Designing an antibody against the NanR helix-turn-helix domain

The binder covers a largely helical surface where leucine, methionine and phenylalanine side chains lie among glutamates and arginines. This surface belongs to the GntR-type helix-turn-helix domain of NanR, a transcriptional repressor from Enterobacter sp. All structures and binding effects described here are computed rather than measured.

The target: KKLSDMVEEELEQMIRRQEFAQGEQLPSERELMEFFNVGRPSVREALAALKRKGLVQINNGERARVSMP

The starting antibody Fv: VH: QVQLVESGGGVVRPGRSLRLSCAASGFTSSDNLMNWVRQAPGKGLEWVAYIYSDTDSKYYRDSVKGRFTISRDDSKNTLYLQMNSLRTEDTAVYYCARLQPSLNGDGFGIHLIDVWGLGTTVTVSS VL: DIVMTQSPLSLSVTPGEPASISCRSSQSNPFLELARKLDWYLQKPGHSPQLLIYLASNRYSGVPDRFSGSGSGTEYTLKISRVEAEDVGVYYCMQISLTSITFGQGTKLEIK

Here is the predicted structure of the unmutated complex.
């Protein structure tokens, strides 16, 4: 199982459990790297996958944010 | 030798403030995810707050949000907990603790507390 | 939020006999299930907590081999094969997330 899949699954479950509210920013890429003990490519791949699923929004210069309904 | 020593506890009335300090020795506290854990008399362990090493991002248990602030001073190798608007239910021994990644180096995620301080007692009573 | 529930909350054991403590999470999650990010701590009377078991089953440095951990998914177990007087204290399971840490309620171990 790829590290990016594990990061994606954990973040998705946290969003579903509402540990991050709708519209709330996720921790930064650096915080995600630190917490998960993984490299930036794994974090970026996970966030890209969550964006494709419509679970997060990624705007230039900002941390990823849980999508609004 | 790696050590954490808390100080700043005391007896105060509700509504007052205290600042706890946690002096680290034998390692650089700003390189680590650091946290505060408390224990009310006769009760179990309860997480209070932690602060990320790389970005200084801070997270708190819901019951202390807006009242407590975790911070650190890298020049003094010291972690702080500023506690405002104290309530009787904040009465506890407060421990400073260091979080570490997996010890075998191939583990996924930071997860374990390998160093605990000695604790400092906060009593909030009228 | 994930709640960690320990069972039993208290137990009294004859020296030399085994003991077993369970820890159950209220929700399945990949961090706990896939990475087994469940740790056990022992707090001896009058002392700070100390790490006992990490990643569900690995003994921390200096921990006797009579302690073992197991489990997966939402259920984890700490076993002591032969309880000794020095094992008295309160045992806590713990899990961590990006934004919080959760301890179980604690299990007090006493000697009969």
């Amino acid at each position: 199982k790829k590290l990016s899949d594990m990061v994606e699954e954990e973040l998705e479950q946290m969003i579903r459990r509402q540990e991050f509210a709708q519209g709330e920013q996720l921790p930064s890429e650096r915080e995600l790297m630190e917490f998960f003990n993984v490299g930036r490519p794994s974090v970026r791949e996970a966030l890209a996958a969550l964006k494709r699923k419509g679970l997060v929004q990624i705007n230039n210069g900002e941390r990823a944010r849980v999508s609004m309904p | 030798q790696v050590q954490l020593v808390e100080s700043g506890g005391g007896v105060v009335r509700p509504g007052r403030s205290l600042r706890l300090s946690c002096a680290a020795s034998g390692f650089t506290s700003s390189d680590n995810l650091m946290n505060w854990v408390r224990q009310a008399p006769g009760k179990g362990l309860e997480w209070v707050a932690y602060i990320y090493s790389d970005t200084d991002s801070k997270y708190y248990r819901d019951s202390v949000k807006g009242r407590f602030t975790i911070s650190r001073d890298d020049s003094k190798n010291t972690l702080y907990l500023q506690m405002n608007s104290l309530r009787t239910e904040d009465t506890a021994v407060y421990y400073c603790a260091r979080l570490q990644p997996s010890l075998n180096g191939d583990g996924f995620g930071i997860h374990l507390i390998d160093v605990w301080g000695l604790g400092t007692t906060v009593t909030v009573s009228s | 939020d994930i709640v960690m529930t320990q069972s039993p909350l208290s137990l009294s054991v004859t020296p030399g006999e085994p003991a077993s403590i369970s820890c159950r999470s209220s929700q399945s999650n990949p961090f706990l299930e896939l990475a087994r990010k469940l740790d056990w701590y022992l707090q001896k009377p009058g002392h700070s907590p100390q790490l006992l078991i990490y990643l569900a089953s690995n003994r921390y440095s200096g921990v006797p081999d009579r302690f073992s951990g197991s489990g997966s998914g939402t259920e984890y177990t700490l076993k002591i094969s032969r309880v000794e007087a020095e094992d008295v204290g309160v045992y806590y399971c713990m899990q961590i997330s990006l934004t919080s840490i959760t301890f179980g309620q604690g299990t007090k171990l006493e000697i009969k």

HC and LC mark the binder's heavy and light chains, and residues without either prefix are the target's. Numbering is sequential along each chain. Every trial builds on the running best, initially the starting design.

HC Y52 rests against E31 and F35, and HC T55 hydrogen-bonds to E31. If you try HC Y52R + HC T55E, what do you anticipate for binding? A decline is predicted, so the edits are dropped. No reliable pose emerges to explain it. Losing the aromatic ring beside F35 may matter, but neither edit is isolated.

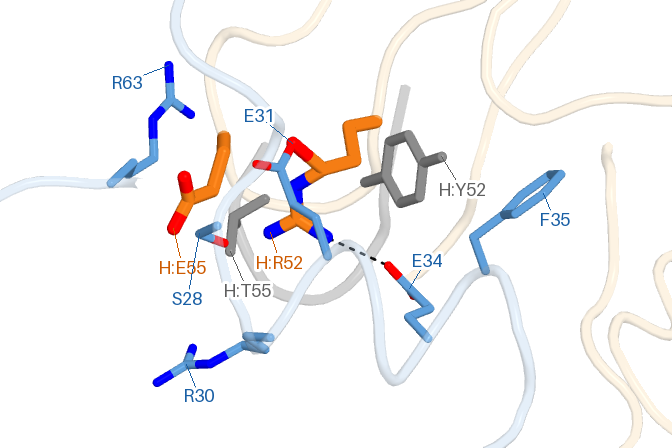
HC Y52R + HC T55E near R30, E31, E34 and F35, with old side chains gray, new ones orange and target residues blue. Throughout, dashed lines are the polar contacts of just the one model drawn; only those that persist from model to model count as bonds in the text.

HC D56 makes no lasting contact with the target. Is HC D56G worth making? Not for binding, where no change is expected, and it is set aside. The glycine only grazes E31, suggesting that this position contributes little directly.

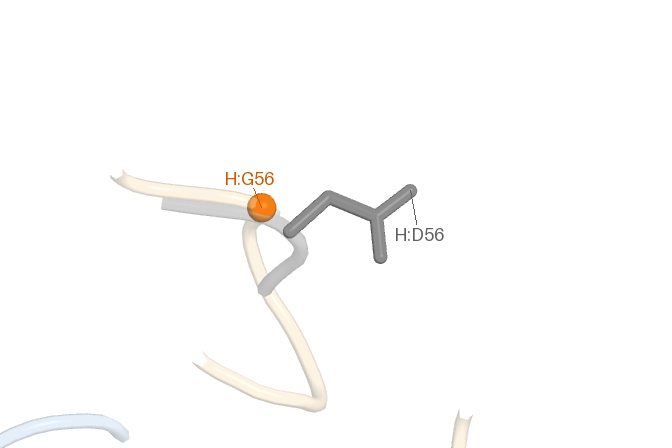
HC D56G, with no target residue near enough to draw.

HC D54 forms a salt bridge with R30, HC F108 lies against L3, M6, V7, F36 and V38, and LC P30 meets E9 and Q13. Tighter or looser after HC D54E + HC F108T + LC P30T? Neither, by prediction, so the start stands. Glutamate preserves the salt bridge, while both threonines contribute little. The pose shifts, bringing HC I110 onto F35 and LC L32 onto M6, which may compensate.

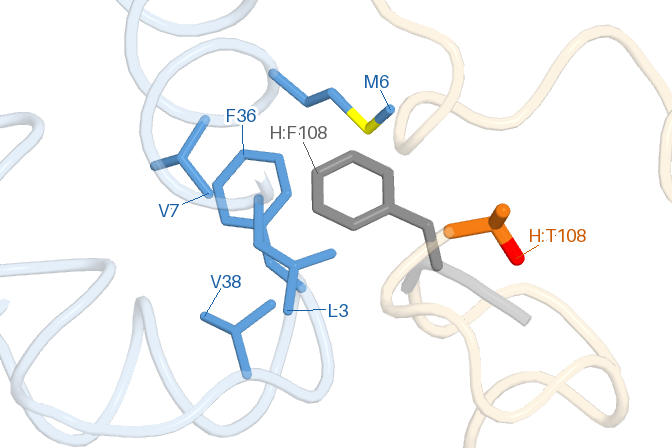
HC F108T with L3, M6, V7, F36 and V38.

What would you expect from HC F108W + LC P30K, which enlarges that same hydrophobic ring and replaces the proline beside E9 and Q13? Predicted binding probably declines, and neither edit stays. The tryptophan keeps only L3 and M6, and HC G109 loses its backbone hydrogen bond to F36. The lysine pairs with E9 but approaches the positive K1. Poor fit or repulsion could be responsible.

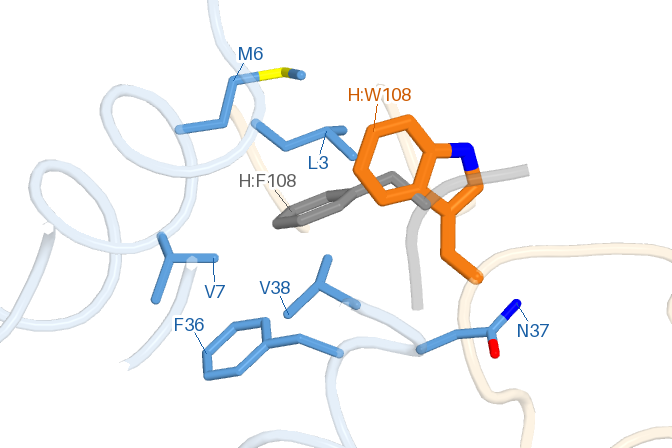
HC F108W with L3, M6, V7 and F36.

LC I96 touches F35, next to the patch under HC F108. Is HC F108T + LC I96L worthwhile? No change in binding is expected, and the start remains. Leucine keeps the F35 contact, while threonine meets N37 in a shifted pose. New contacts from HC P101 and HC H111 to E34 may offset the lost ring.

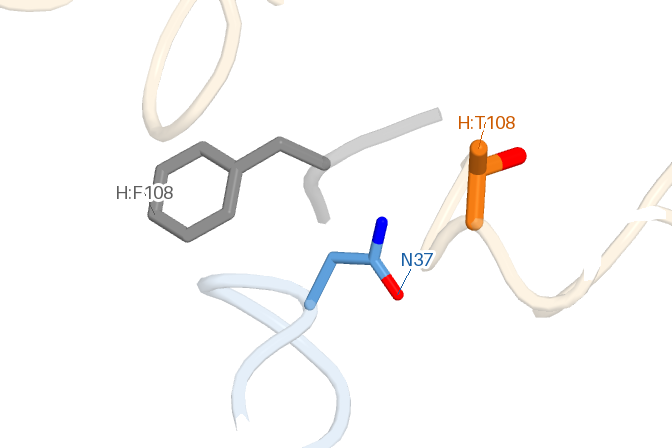
HC F108T beside N37, with the old binder laid onto the new pose.

Return to HC Y52, against E31 and F35. Tighter or looser after HC Y52F? Slightly tighter, by prediction, making this the running best. Phenylalanine keeps both contacts, while LC L98 trades F36 for P27. The ring seems to be what this site uses, with the hydroxyl dispensable.

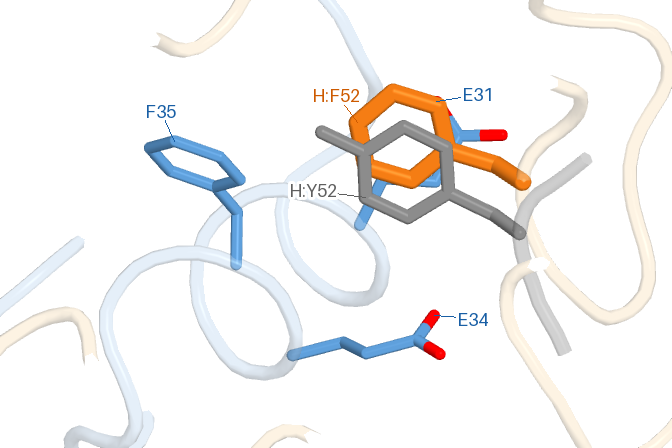
HC Y52F with E31, E34 and F35.

HC D106 just brushes N37. What do you anticipate from HC D106Y? A predicted decline, so it is not kept. Tyrosine also merely brushes N37. Elsewhere HC F108 loses L3, while HC T55 gains hydrogen bonds to E31 and R63. These contacts do not clearly explain the decline.

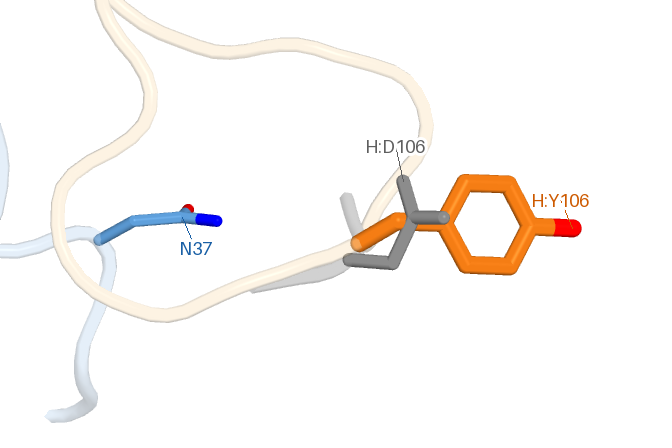
HC D106Y beside N37.

HC T55 hydrogen-bonds to E31, whereas LC A35 and LC K37 have no stable target partner. Is HC T55E + LC A35Q + LC K37F worth it? Not for predicted binding, which stays level, so the running best holds. HC E55 lets go of E31 and LC Q35 finds no partner, but LC F37 reaches E10 and the HC S57 backbone bonds to E31. Gains and losses may cancel.

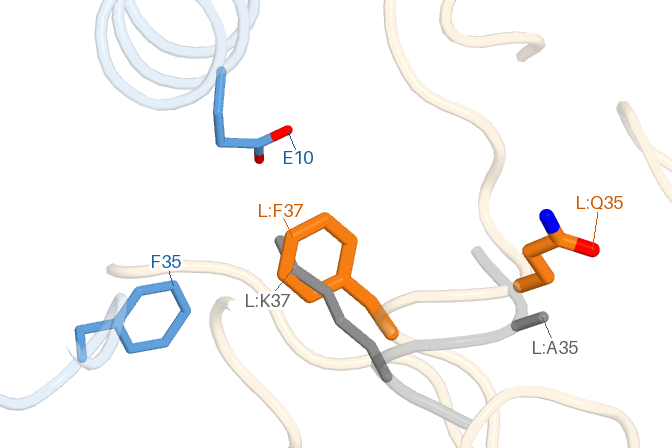
LC K37F + LC A35Q with E10 and F35.

HC L103 has no regular contact, and HC F108 covers the patch around M6 and F36. Tighter or looser after HC L103E + HC F108T? Neither is predicted, and the pair is left behind. Glutamate grazes N37, and threonine retains only M6. HC L33 now engages E34 and F35, perhaps making up the difference.

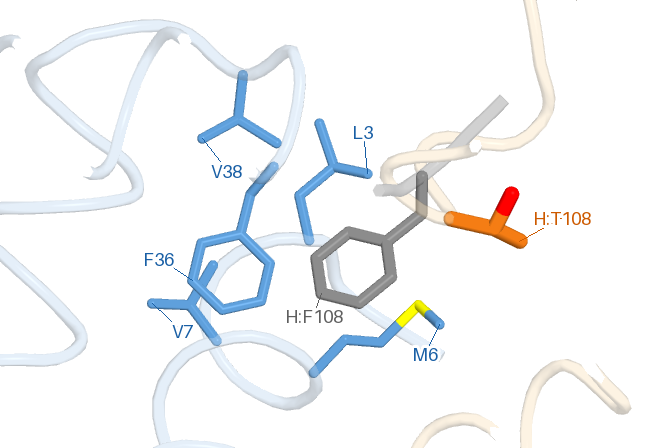
HC F108T with L3, M6, V7, F36 and V38.

HC P101 skims E34 and N37, HC G109 bonds backbone to backbone with F36, and LC K37 is unengaged. What would HC P101V + HC G109N + LC K37R do? Binding is predicted to fall, so all are discarded. The pose shifts, asparagine has no lasting contact, and valine and arginine touch only lightly. HC F108 loses L3 and V38, and LC T99 loses F20. Glycine may permit a loop shape that asparagine disturbs, though the blame cannot be assigned.

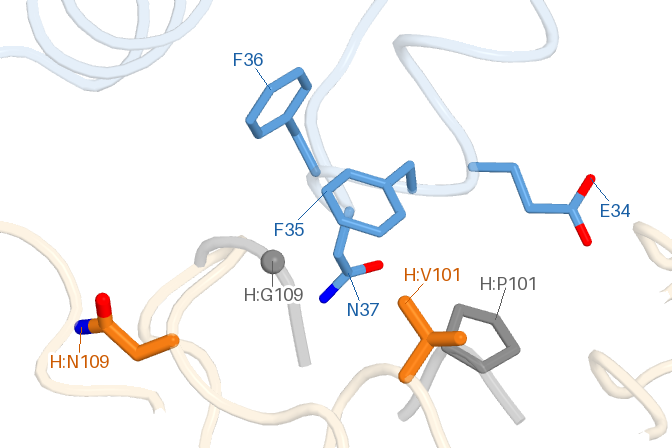
HC P101V + HC G109N with E34, F35, F36 and N37.

HC S57 hydrogen-bonds to E31, and HC D106 brushes N37. Is HC S57T + HC D106Y worth making? Yes, a gain is predicted, and both edits enter the running best. Threonine bonds to E31 and R63 and also nestles against E31, while HC Y59 reaches P27. The new tyrosine has no firm contact and fares worse alone, so threonine is the likelier contributor, keeping a hydroxyl while adding a methyl group.

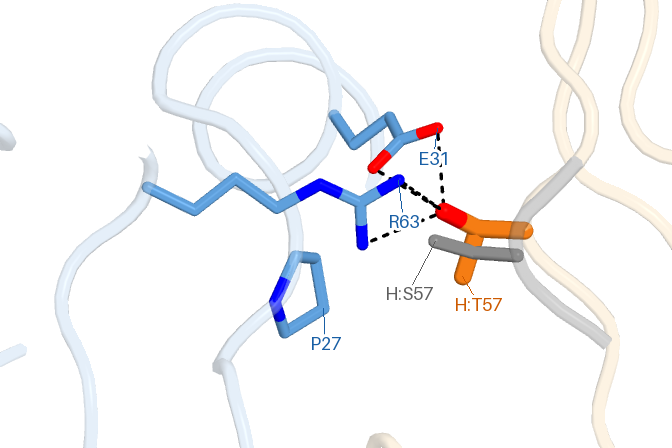
HC S57T with P27, E31 and R63.

HC P101 lightly touches N37, while HC N104 and LC K37 lack steady partners. Tighter or looser after HC P101K + HC N104S + LC K37F? Neither, really, in the prediction, and nothing is carried forward. Only the lysine makes contact, lying against N37. HC L33 gains F35 as HC H111 loses its bond to the E34 backbone, plausibly an even exchange.

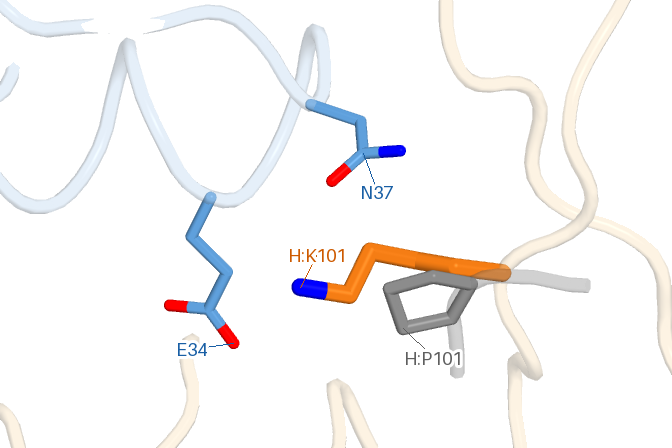
HC P101K with E34 and N37.

HC F108 now contacts M6, V7, F36 and V38, while HC N104 and LC A35 are unengaged. What do you expect of HC N104S + HC F108T + LC A35Q? Essentially no predicted change, so the running best stays. Serine remains free and threonine scarcely reaches the target, but glutamine meets M6 and HC Y106 covers L3 and V38. Other residues apparently fill in for the ring.

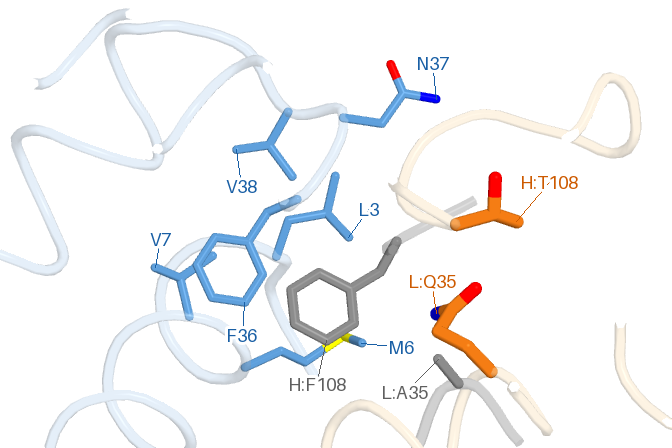
HC F108T + LC A35Q with L3, M6, F36 and V38.

HC T55 bonds to E31, HC D56 grazes E31 and R63, and LC K37 still has no partner. Is HC T55E + HC D56G + LC K37F worth it? Yes, binding is predicted to improve, and all three are kept. LC F37 settles against F35. HC E55 gives up E31 and HC G56 only skims it, but the HC T57 backbone gains a bond to it. Glycine may relax the loop and offset the added negative charge. Each edit also appears in a trial without a gain, so the benefit seems to depend on context.

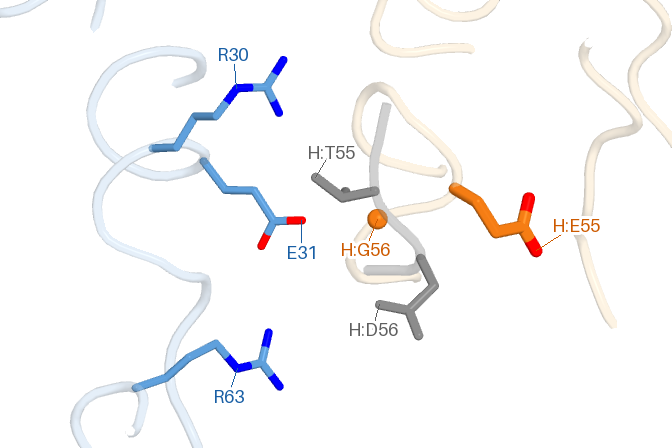
HC D56G + HC T55E with R30, E31 and R63.

The overall best carries HC Y52F + HC T55E + HC D56G + HC S57T + HC D106Y + LC K37F. It is predicted to bind far better than the start, with a confidently modelled interface.

Its sequence: VH: QVQLVESGGGVVRPGRSLRLSCAASGFTSSDNLMNWVRQAPGKGLEWVAYIFSDEGTKYYRDSVKGRFTISRDDSKNTLYLQMNSLRTEDTAVYYCARLQPSLNGYGFGIHLIDVWGLGTTVTVSS VL: DIVMTQSPLSLSVTPGEPASISCRSSQSNPFLELARFLDWYLQKPGHSPQLLIYLASNRYSGVPDRFSGSGSGTEYTLKISRVEAEDVGVYYCMQISLTSITFGQGTKLEIK

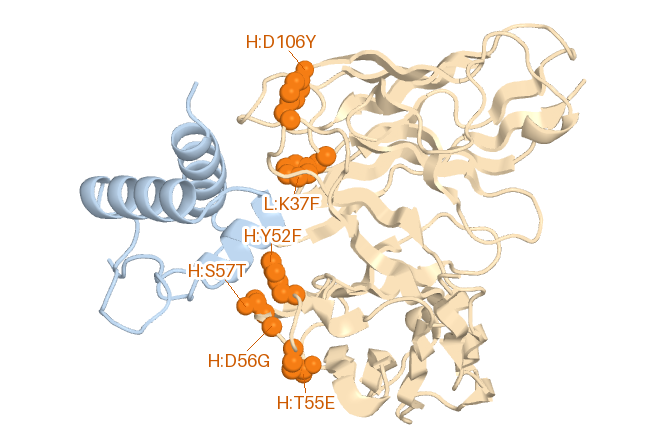
The final complex, with the target pale blue, the binder pale orange and side chains changed from the start as orange spheres.

So what does this target want? The predictions favor nonpolar side chains around F35, supplied by HC F52, LC F37, LC I96 and LC L98, with LC L98 and LC T99 also covering M14 and F20. For the charged residues, they favor an acid at HC 54 facing R30, small hydroxyl side chains at HC 53 for R30 and E34 and at HC 57 for E31 and R63, and LC Q27 for R17. HC G109 and HC H111 hold the target's backbone from E34 to F36.

HC F108 covers the patch around M6, although threonine is tolerated there in combinations that bring other contacts. The predictions argue against HC D106Y alone, against the combinations placing arginine at HC 52 or asparagine at HC 109, and probably against HC F108W + LC P30K.